Q: The target is the inhibitor of vertebrate lysozyme from Gluconacetobacter: MMPFVPGSIRRLPACVLIAALACLTMARAHAAGQPQTADLLLEAPYRQAYVAMQRFPDWIRRGRATSAPSSQVTMDGQTYIVGHLCQPHDCGNNQLDIVFAPGGRAAWGLLHTRTDESHPFLQSWLGAPDEKMQALLLRAYAAGNPESR

The starting antibody Fv, numbered sequentially along each chain, is: VH: DVQLQESGPSLVKPSQTLSLTCSVTGDSVTSGYWSWIRKFPGNRLEYMGFVSTSGKIVYNPSLKSRISITRDTSKNQYYLDLNSVTTEDTATYYCANADLDYWGQGTLVTVSA VL: DIVLTQSPATLSVTPGNSVSLSCRASQSVIDMLHWYQQKSHESPRLLIKYASTRDSGIPSRFSGSGSGTDFTLSINSVETEDFGMYFCQQELSPPLTFGGGTKLEIK

Co-folded model of the target and the binder:
């Protein structure tokens, strides 16, 4: 069982996603004052991990895109960075959520694409995220797309 | 289409600051990534640095103590300042977007006493 | 810095023949390797992006191949307008770097 505290950072026992069954508690830093996701892609470790995870259109391949401030998540005593990019001028239809491992040594992604609002999204996993990472990426998407619930 | 045009002096004395302007049309200087590149005599190209959409700047480490890149959103221009120049800084200077698919014409700057 | 070594430095060719230009990176750049042409008194022109994708309007006689550290630009049936300088450029790791260039000249 995973106790979640809606919209609050006051309750912080750490927890784990996996078990048959268990719980997860995540402390989520507020994004204000955090570097923009696109600016992380100016730093060699983050850029190299980003490029290695994907082979997509230029806005994805280069990371020169519409960008949200990054946020941090603590999992198992390690700090992960969560980011969001989208296609300039078409952000509603083309979005990428990203998680970087501590120090930028790996990255995972969840890409949402569709032709237009009359079509369902195609979801694509990038970098072979495990179940924990998939759950984190889905929550990052939901946080940026509240109507998706 | 994006167009870029360099302007500035063609001759600079040693120890002075080389200052160049890039005028951008067809895009906003705040919505793109904009760079400076130079070509030395002998055809060697050097990527000097760029400015991101957030205003963050990445310099080539070999130039970091001498280079400054800035923007003026009201004029839709971005600038190169290279301090303490020597004759080794004689080159053709280009502005370009960071994808390097749009380039200015280039402007030759000679550093000579 | 990632060093890109281009060879040969000069390549003399009779128009109509085919050539290959080499670019070797000091460490893997994956496929973040681009090729530029620069003719006298002109700005660089993008030919090939991501090792093998021709830019819009580039003639089909230009092709690129390779990944990791070893890259090749091929020009099938060189034409007189193809003479000039050719540069590779990596975009994986800042600072972005160029190769030293290959001069393609008439034999």
């Amino acid at each position: 069982m995973m106790p979640f505290v809606p919209g609050s950072i006051r309750r912080l026992p750490a927890c784990v996603l996996i078990a048959a069954l268990a719980c997860l508690t995540m402390a989520r830093a507020h994004a204000a004052g955090q570097p923009q996701t696109a600016d992380l892609l100016l730093e060699a470790p983050y850029r190299q991990a980003y490029v290695a995870m994907q082979r997509f259109p230029d806005w994805i391949r280069r990371g020169r895109a519409t960008s949200a401030p990054s946020s941090q998540v603590t999992m198992d005593g390690q700090t992960y960075i969560v980011g969001h990019l989208c296609q300039p001028h078409d952000c509603g239809n083309n979005q990428l959520d990203i998680v970087f491992a501590p120090g930028g040594r790996a990255a995972w992604g969840l890409l949402h694409t569709r032709t237009d609002e009359s079509h369902p999204f195609l979801q694509s996993w990038l970098g072979a995220p495990d179940e924990k990472m998939q759950a984190l990426l889905l929550r990052a998407y939901a946080a940026g797309n509240p109507e998706s619930r | 289409d994006v167009q870029l045009q360099e302007s500035g002096p063609s001759l600079v004395k040693p120890s002075q600051t080389l200052s160049l302007t890039c005028s951008v049309t067809g895009d906003s200087v705040t919505s793109g990534y904009w760079s400076w590149i130079r070509k030395f005599p002998g055809n060697r190209l050097e990527y000097m640095g760029f400015v991101s959409t957030s205003g963050k700047i990445v310099y080539n480490p070999s130039l970091k103590s001498r280079i400054s890149i800035t923007r003026d959103t009201s004029k839709n221009q971005y600038y190169l300042d290279l301090n303490s120049v020597t004759t080794e800084d004689t080159a053709t200077y280009y502005c370009a977007n960071a994808d390097l698919d749009y380039w200015g014409q280039g402007t030759l700057v000679t550093v000579s006493a | 810095d990632i060093v890109l070594t281009q060879s040969p430095a000069t390549l003399s060719v009779t128009p109509g023949n085919s050539v290959s230009l080499s670019c070797r990176a000091s460490q893997s750049v994956i496929d973040m390797l681009h090729w530029y042409q620069q003719k006298s008194h002109e700005s660089p022109r993008l030919l090939i992006k991501y090792a093998s994708t021709r830019d819009s309007g580039i003639p089909s006689r230009f092709s690129g191949s390779g990944s990791g550290t070893d890259f090749t630009l091929s020009i099938n049936s060189v034409e007189t307008e193809d003479f000039g300088m050719y540069f590779c450029q990596q975009e994986l790791s800042p600072p972005l770097t160029f190769g030293g260039g290959t001069k393609l000249e008439i034999k």

A: All structures and outcomes here are computed predictions, not laboratory measurements.

Q: What does heavy-chain F50K do?

A: Phe50, in CDR-H2, rests against target Leu42. The mutation is predicted to be deleterious, and the variant has no reliable pose. A charged lysine is probably a poor partner for leucine. Phe50 stays.

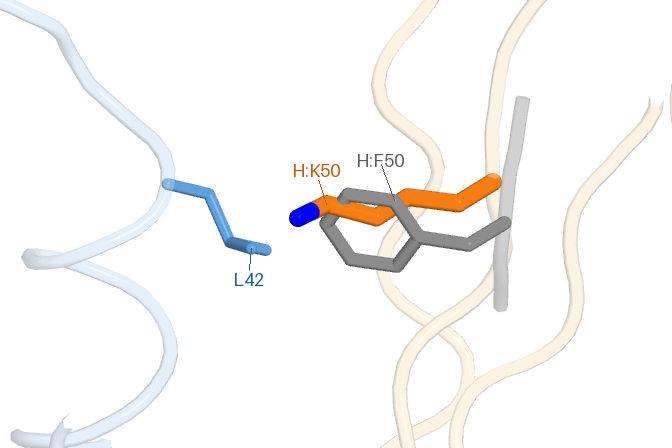
Heavy-chain F50K beside target Leu42, with the old side chain gray, the new one orange and target residues blue. Throughout, dashed lines are the polar contacts of just the one model drawn; the text counts only contacts that most of the models share.

Q: What about heavy-chain V29I with light-chain E91D?

A: Val29 has no stable target contact. Glu91, in CDR-L3, forms salt bridges with target Arg47, Arg62 and Arg64, and a backbone hydrogen bond to Arg47. The modelled interface improves, so both mutations enter the parent sequence. Ile29 makes no steady contact either, while Asp91 holds Arg62 and Arg64 but here lets go of Arg47. Heavy-chain Asp27 gains a hydrogen bond to target His89, and heavy-chain Asp99 and light-chain Met32 add contacts with Arg62. The shorter acid may fit better among the arginines, though neither mutation is tested alone.

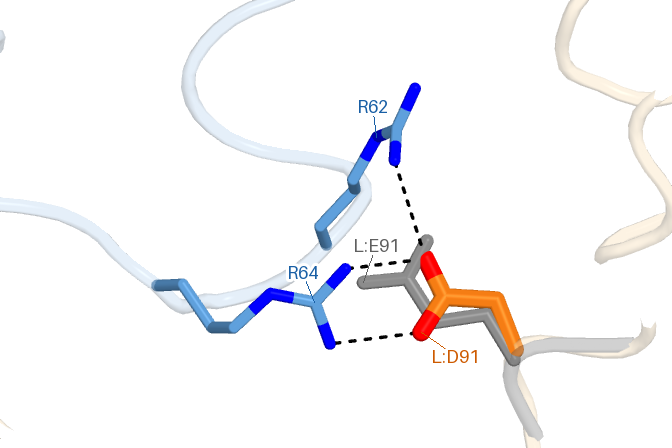
Light-chain E91D with target Arg62 and Arg64, the old binder laid onto the new pose.

Q: And light-chain Y50R?

A: Tyr50, in CDR-L2, hydrogen-bonds to target Asp58 and Arg62 and lies against both, as well as Arg61. The variant is predicted to bind far worse and is dropped. No dependable pose emerges. Arginine likely sacrifices the ring's packing while bringing positive charge to an already basic patch.

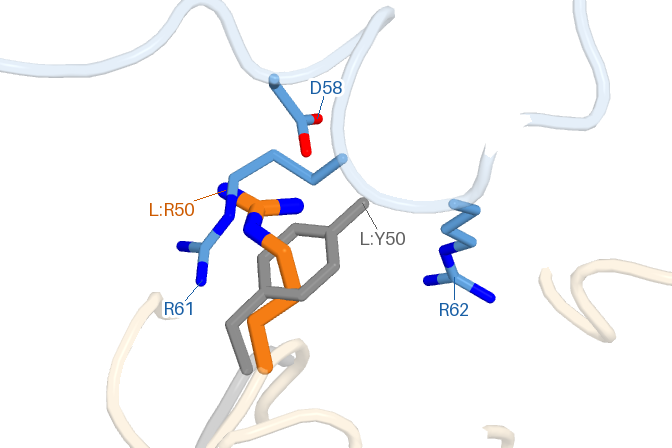
Light-chain Y50R with target Asp58, Arg61 and Arg62, the variant laid onto the earlier pose.

Q: How does light-chain I30S fare?

A: Ile30, in CDR-L1, touched target Val51 at the start but has no steady contact in the parent sequence. The mutation is predicted to be beneficial and is kept. Ser30 only grazes Val51. Light-chain His34 gains a hydrogen bond to target Arg62, while heavy-chain Asp99 loses its salt bridge there. A smaller side chain may let the loop settle differently.

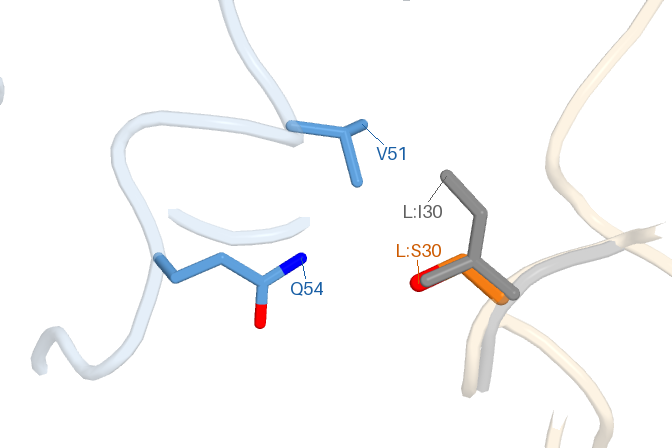
Light-chain I30S near target Val51 and Gln54, the old binder laid onto the new pose.

Q: What happens with heavy-chain D27S and K56T?

A: Asp27 hydrogen-bonds to target His89, and Lys56 lies along target Asp39 and Leu42. The modelled interface deteriorates sharply, so neither is kept. Ser27 scarcely reaches His89. Thr56 hydrogen-bonds to Asp39 but leaves Leu42. The hydrogen bonds from heavy-chain Ser54 to Asp39 and light-chain His34 to Arg62 vanish, though heavy-chain Asp99 regains its Arg62 salt bridge. Either shortened side chain could be responsible.

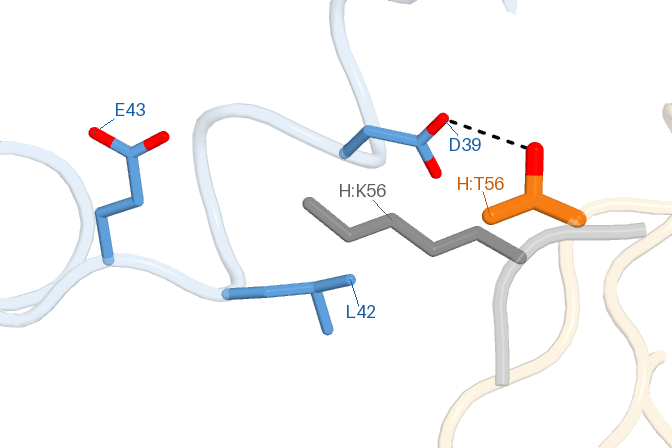
Heavy-chain K56T with target Asp39, Leu42 and Glu43.

Q: What about light-chain M32P with D91Y?

A: Met32 sits against target Val51 and Arg62. In the current parent sequence, Asp91 pairs with Arg62 and Arg64 and has recovered the Arg47 contacts. The combination is predicted to be strongly deleterious and is discarded. The variant cannot be placed with confidence. Tyrosine removes a charge from the arginine cluster and proline may distort CDR-L1, but their effects cannot be separated.

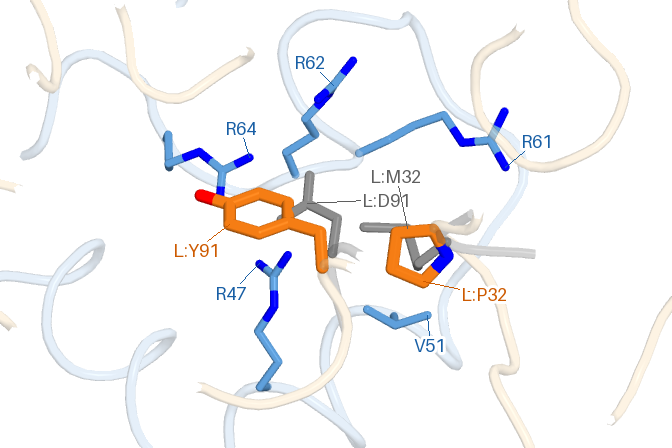
Light-chain D91Y and M32P with target Arg47, Val51, Arg61, Arg62 and Arg64, the variant laid onto the earlier pose.

Q: And heavy-chain D99I with light-chain D31W?

A: Asp99, in CDR-H3, forms a salt bridge with target Arg64 and a backbone hydrogen bond to Arg62. Asp31 pairs with target Arg61. Binding is predicted to be much worse, and both aspartates stay. The pose becomes uncertain. Each mutation replaces an arginine's charged partner with a hydrophobic group, so either or both may be to blame.

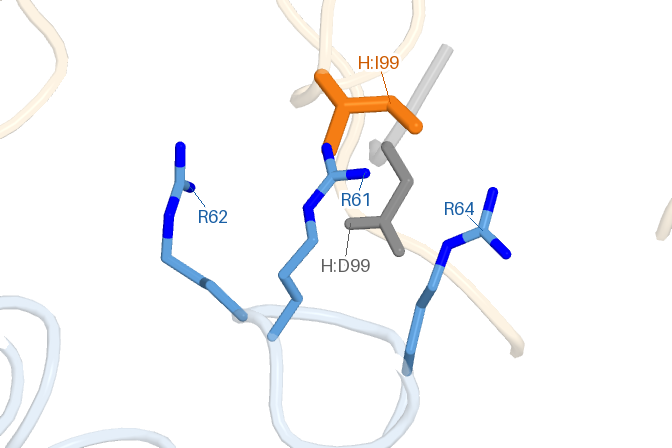
Heavy-chain D99I with target Arg61, Arg62 and Arg64.

Q: What does heavy-chain A98F do?

A: Ala98 just brushes target Arg64. With phenylalanine, the modelled interface deteriorates severely, leaving no trustworthy pose. There is probably too little room for a ring here, and alanine is retained.

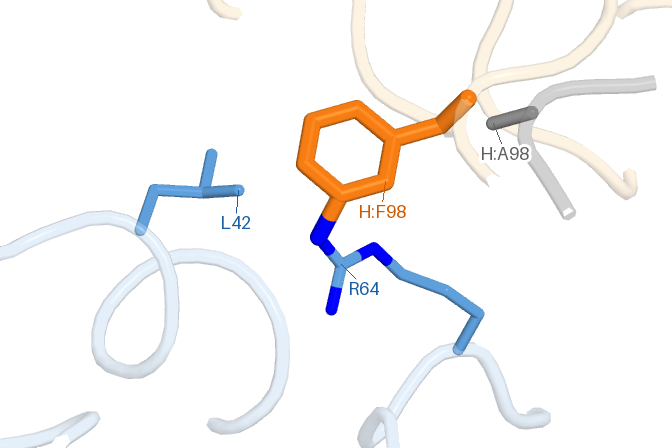
Heavy-chain A98F near target Leu42 and Arg64.

Q: How about heavy-chain D27S together with S54N?

A: Asp27 hydrogen-bonds to target His89, and Ser54 to target Asp39. This variant is predicted to bind far worse and is set aside. Ser27 hardly meets His89, and Asn54 only skims Gln36 and Asp39. Light-chain His34 again loses its bond to Arg62 as heavy-chain Asp99 regains its salt bridge. The lost hydrogen bonds plausibly explain the decline. Both variants containing D27S do poorly, but each carries another mutation.

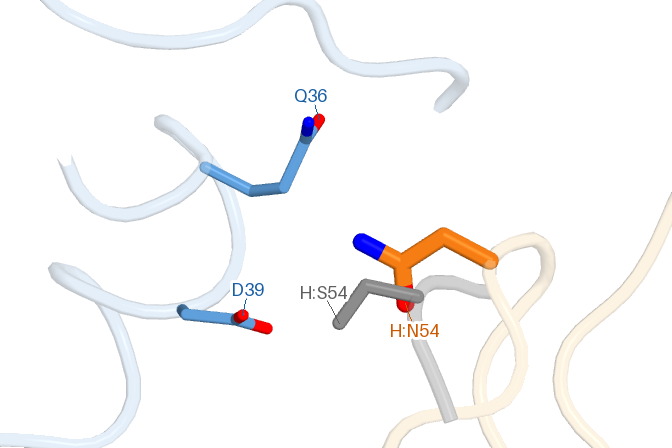
Heavy-chain S54N with target Gln36 and Asp39.

Q: And light-chain P94E?

A: Pro94, in CDR-L3, lightly touches target Leu42. The mutation is predicted to be highly deleterious, so proline stays. Glu94 still grazes Leu42, and heavy-chain Asp99 recovers its Arg62 salt bridge, but heavy-chain Ser54 loses Asp39 and heavy-chain Val58 loses Leu42. Losing proline's rigidity, or placing a charge beside leucine, may unsettle the neighbouring CDR-H2.

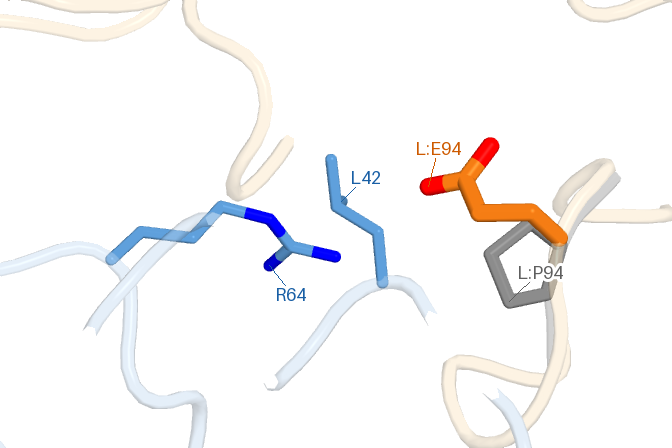
Light-chain P94E near target Leu42 and Arg64.

Q: What comes of heavy-chain S31N with L100G?

A: Ser31 has only a glancing contact with target His89, and Leu100 has no steady one with the target. The pair is predicted to be beneficial and joins the parent sequence. Asn31 now rests against His89. Gly100 makes no stable contact, but heavy-chain Ala98 closes onto Arg64 and Asp99 restores its Arg62 salt bridge. Asparagine's reach, glycine's flexibility or both may help.

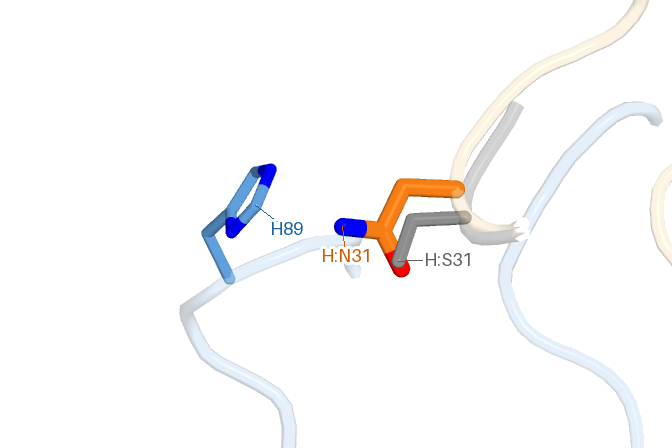
Heavy-chain S31N with target His89.

Q: What about heavy-chain T30S?

A: Thr30, in CDR-H1, makes no consistent target contact. The variant is predicted to bind better and becomes the parent sequence. Ser30 makes none either, so the contacts do not explain the gain.

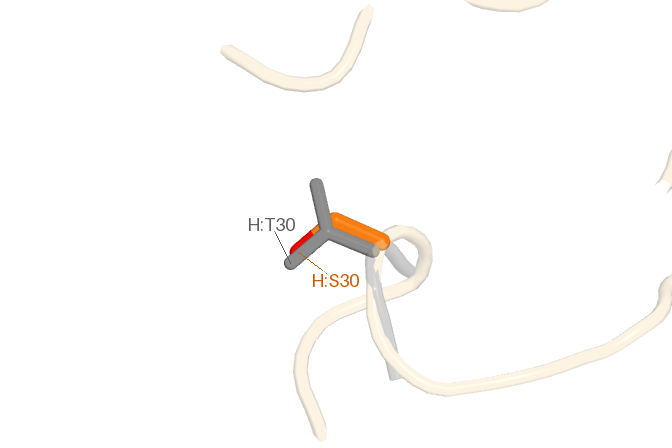
Heavy-chain T30S, with no target residue close enough to draw.

Q: And light-chain S52T with T53S?

A: Neither CDR-L2 residue steadily touches the target. The modelled interface deteriorates, and the pair is dropped. Thr52 remains without a stable contact and Ser53 just reaches target Arg61, which offers no clear reason for the loss.

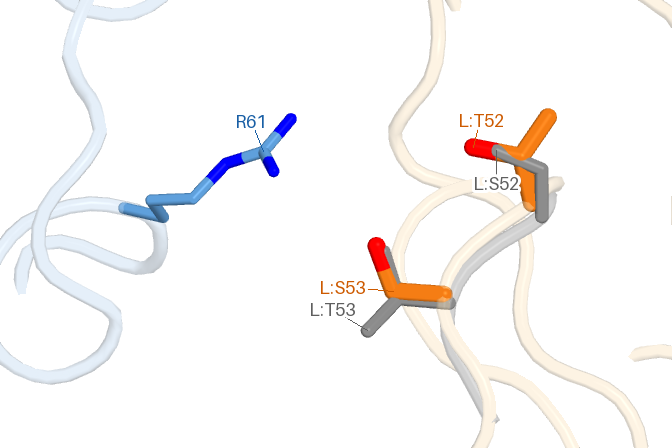
Light-chain T53S and S52T near target Arg61.

Q: What does heavy-chain K56N do?

A: Lys56 lies across target Asp39 and Leu42. The mutation is predicted to be strongly deleterious and is not kept. Asn56 holds no steady contact. Like threonine earlier, it lacks lysine's length and positive charge, which probably suit a leucine flanked by the acidic Asp39 and Glu43.

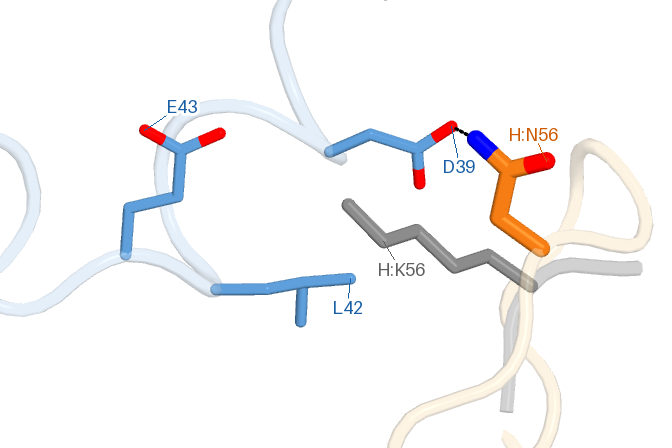
Heavy-chain K56N with target Asp39, Leu42 and Glu43.

Q: Which design is best overall?

A: It carries heavy-chain V29I, T30S, S31N and L100G with light-chain I30S and E91D. It has a confident modelled interface and is predicted to bind far better than the starting antibody.

Its sequence is: VH: DVQLQESGPSLVKPSQTLSLTCSVTGDSISNGYWSWIRKFPGNRLEYMGFVSTSGKIVYNPSLKSRISITRDTSKNQYYLDLNSVTTEDTATYYCANADGDYWGQGTLVTVSA VL: DIVLTQSPATLSVTPGNSVSLSCRASQSVSDMLHWYQQKSHESPRLLIKYASTRDSGIPSRFSGSGSGTDFTLSINSVETEDFGMYFCQQDLSPPLTFGGGTKLEIK

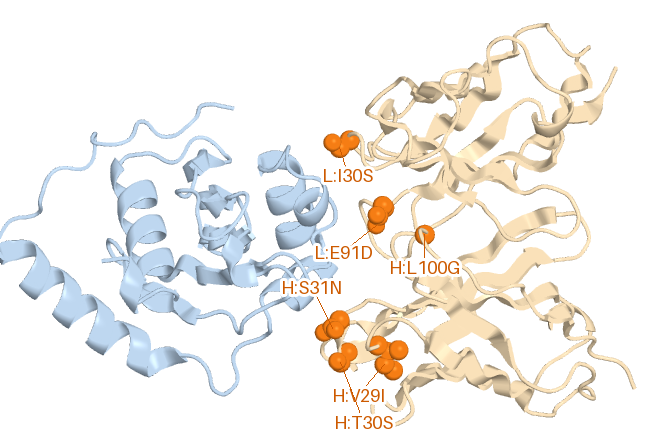
The final complex, with the target pale blue, the binder pale orange and side chains that differ from the start as orange spheres.

Q: What does this target want from a binder?

A: The predictions favor acids facing its arginines: light-chain Asp91 for Arg47, Arg62 and Arg64, heavy-chain Asp99 for Arg62 and Arg64, and light-chain Asp31 for Arg61. Rings complete this patch, with light-chain Tyr50 and His34 on Arg62 and heavy-chain Tyr33 on Arg64. Light-chain Tyr50 and Lys49 also engage target Asp58.

Target Leu42 takes hydrophobic contact from heavy-chain Phe50, Val58 and the long stem of Lys56, while Val51 takes light-chain Met32 and Leu92. Heavy-chain Ser52 and Ser54 supply small hydroxyl partners for target Asp39, and heavy-chain Asp27 hydrogen-bonds to His89.

The predictions disfavor charge at heavy-chain 50 or light-chain 50 and 94, bulk at heavy-chain 98, and a short neutral residue at heavy-chain 56. Paired mutations also argue, less directly, against removing the interface aspartates. What they favor is keeping that core chemistry while making modest changes around it, mostly toward smaller side chains.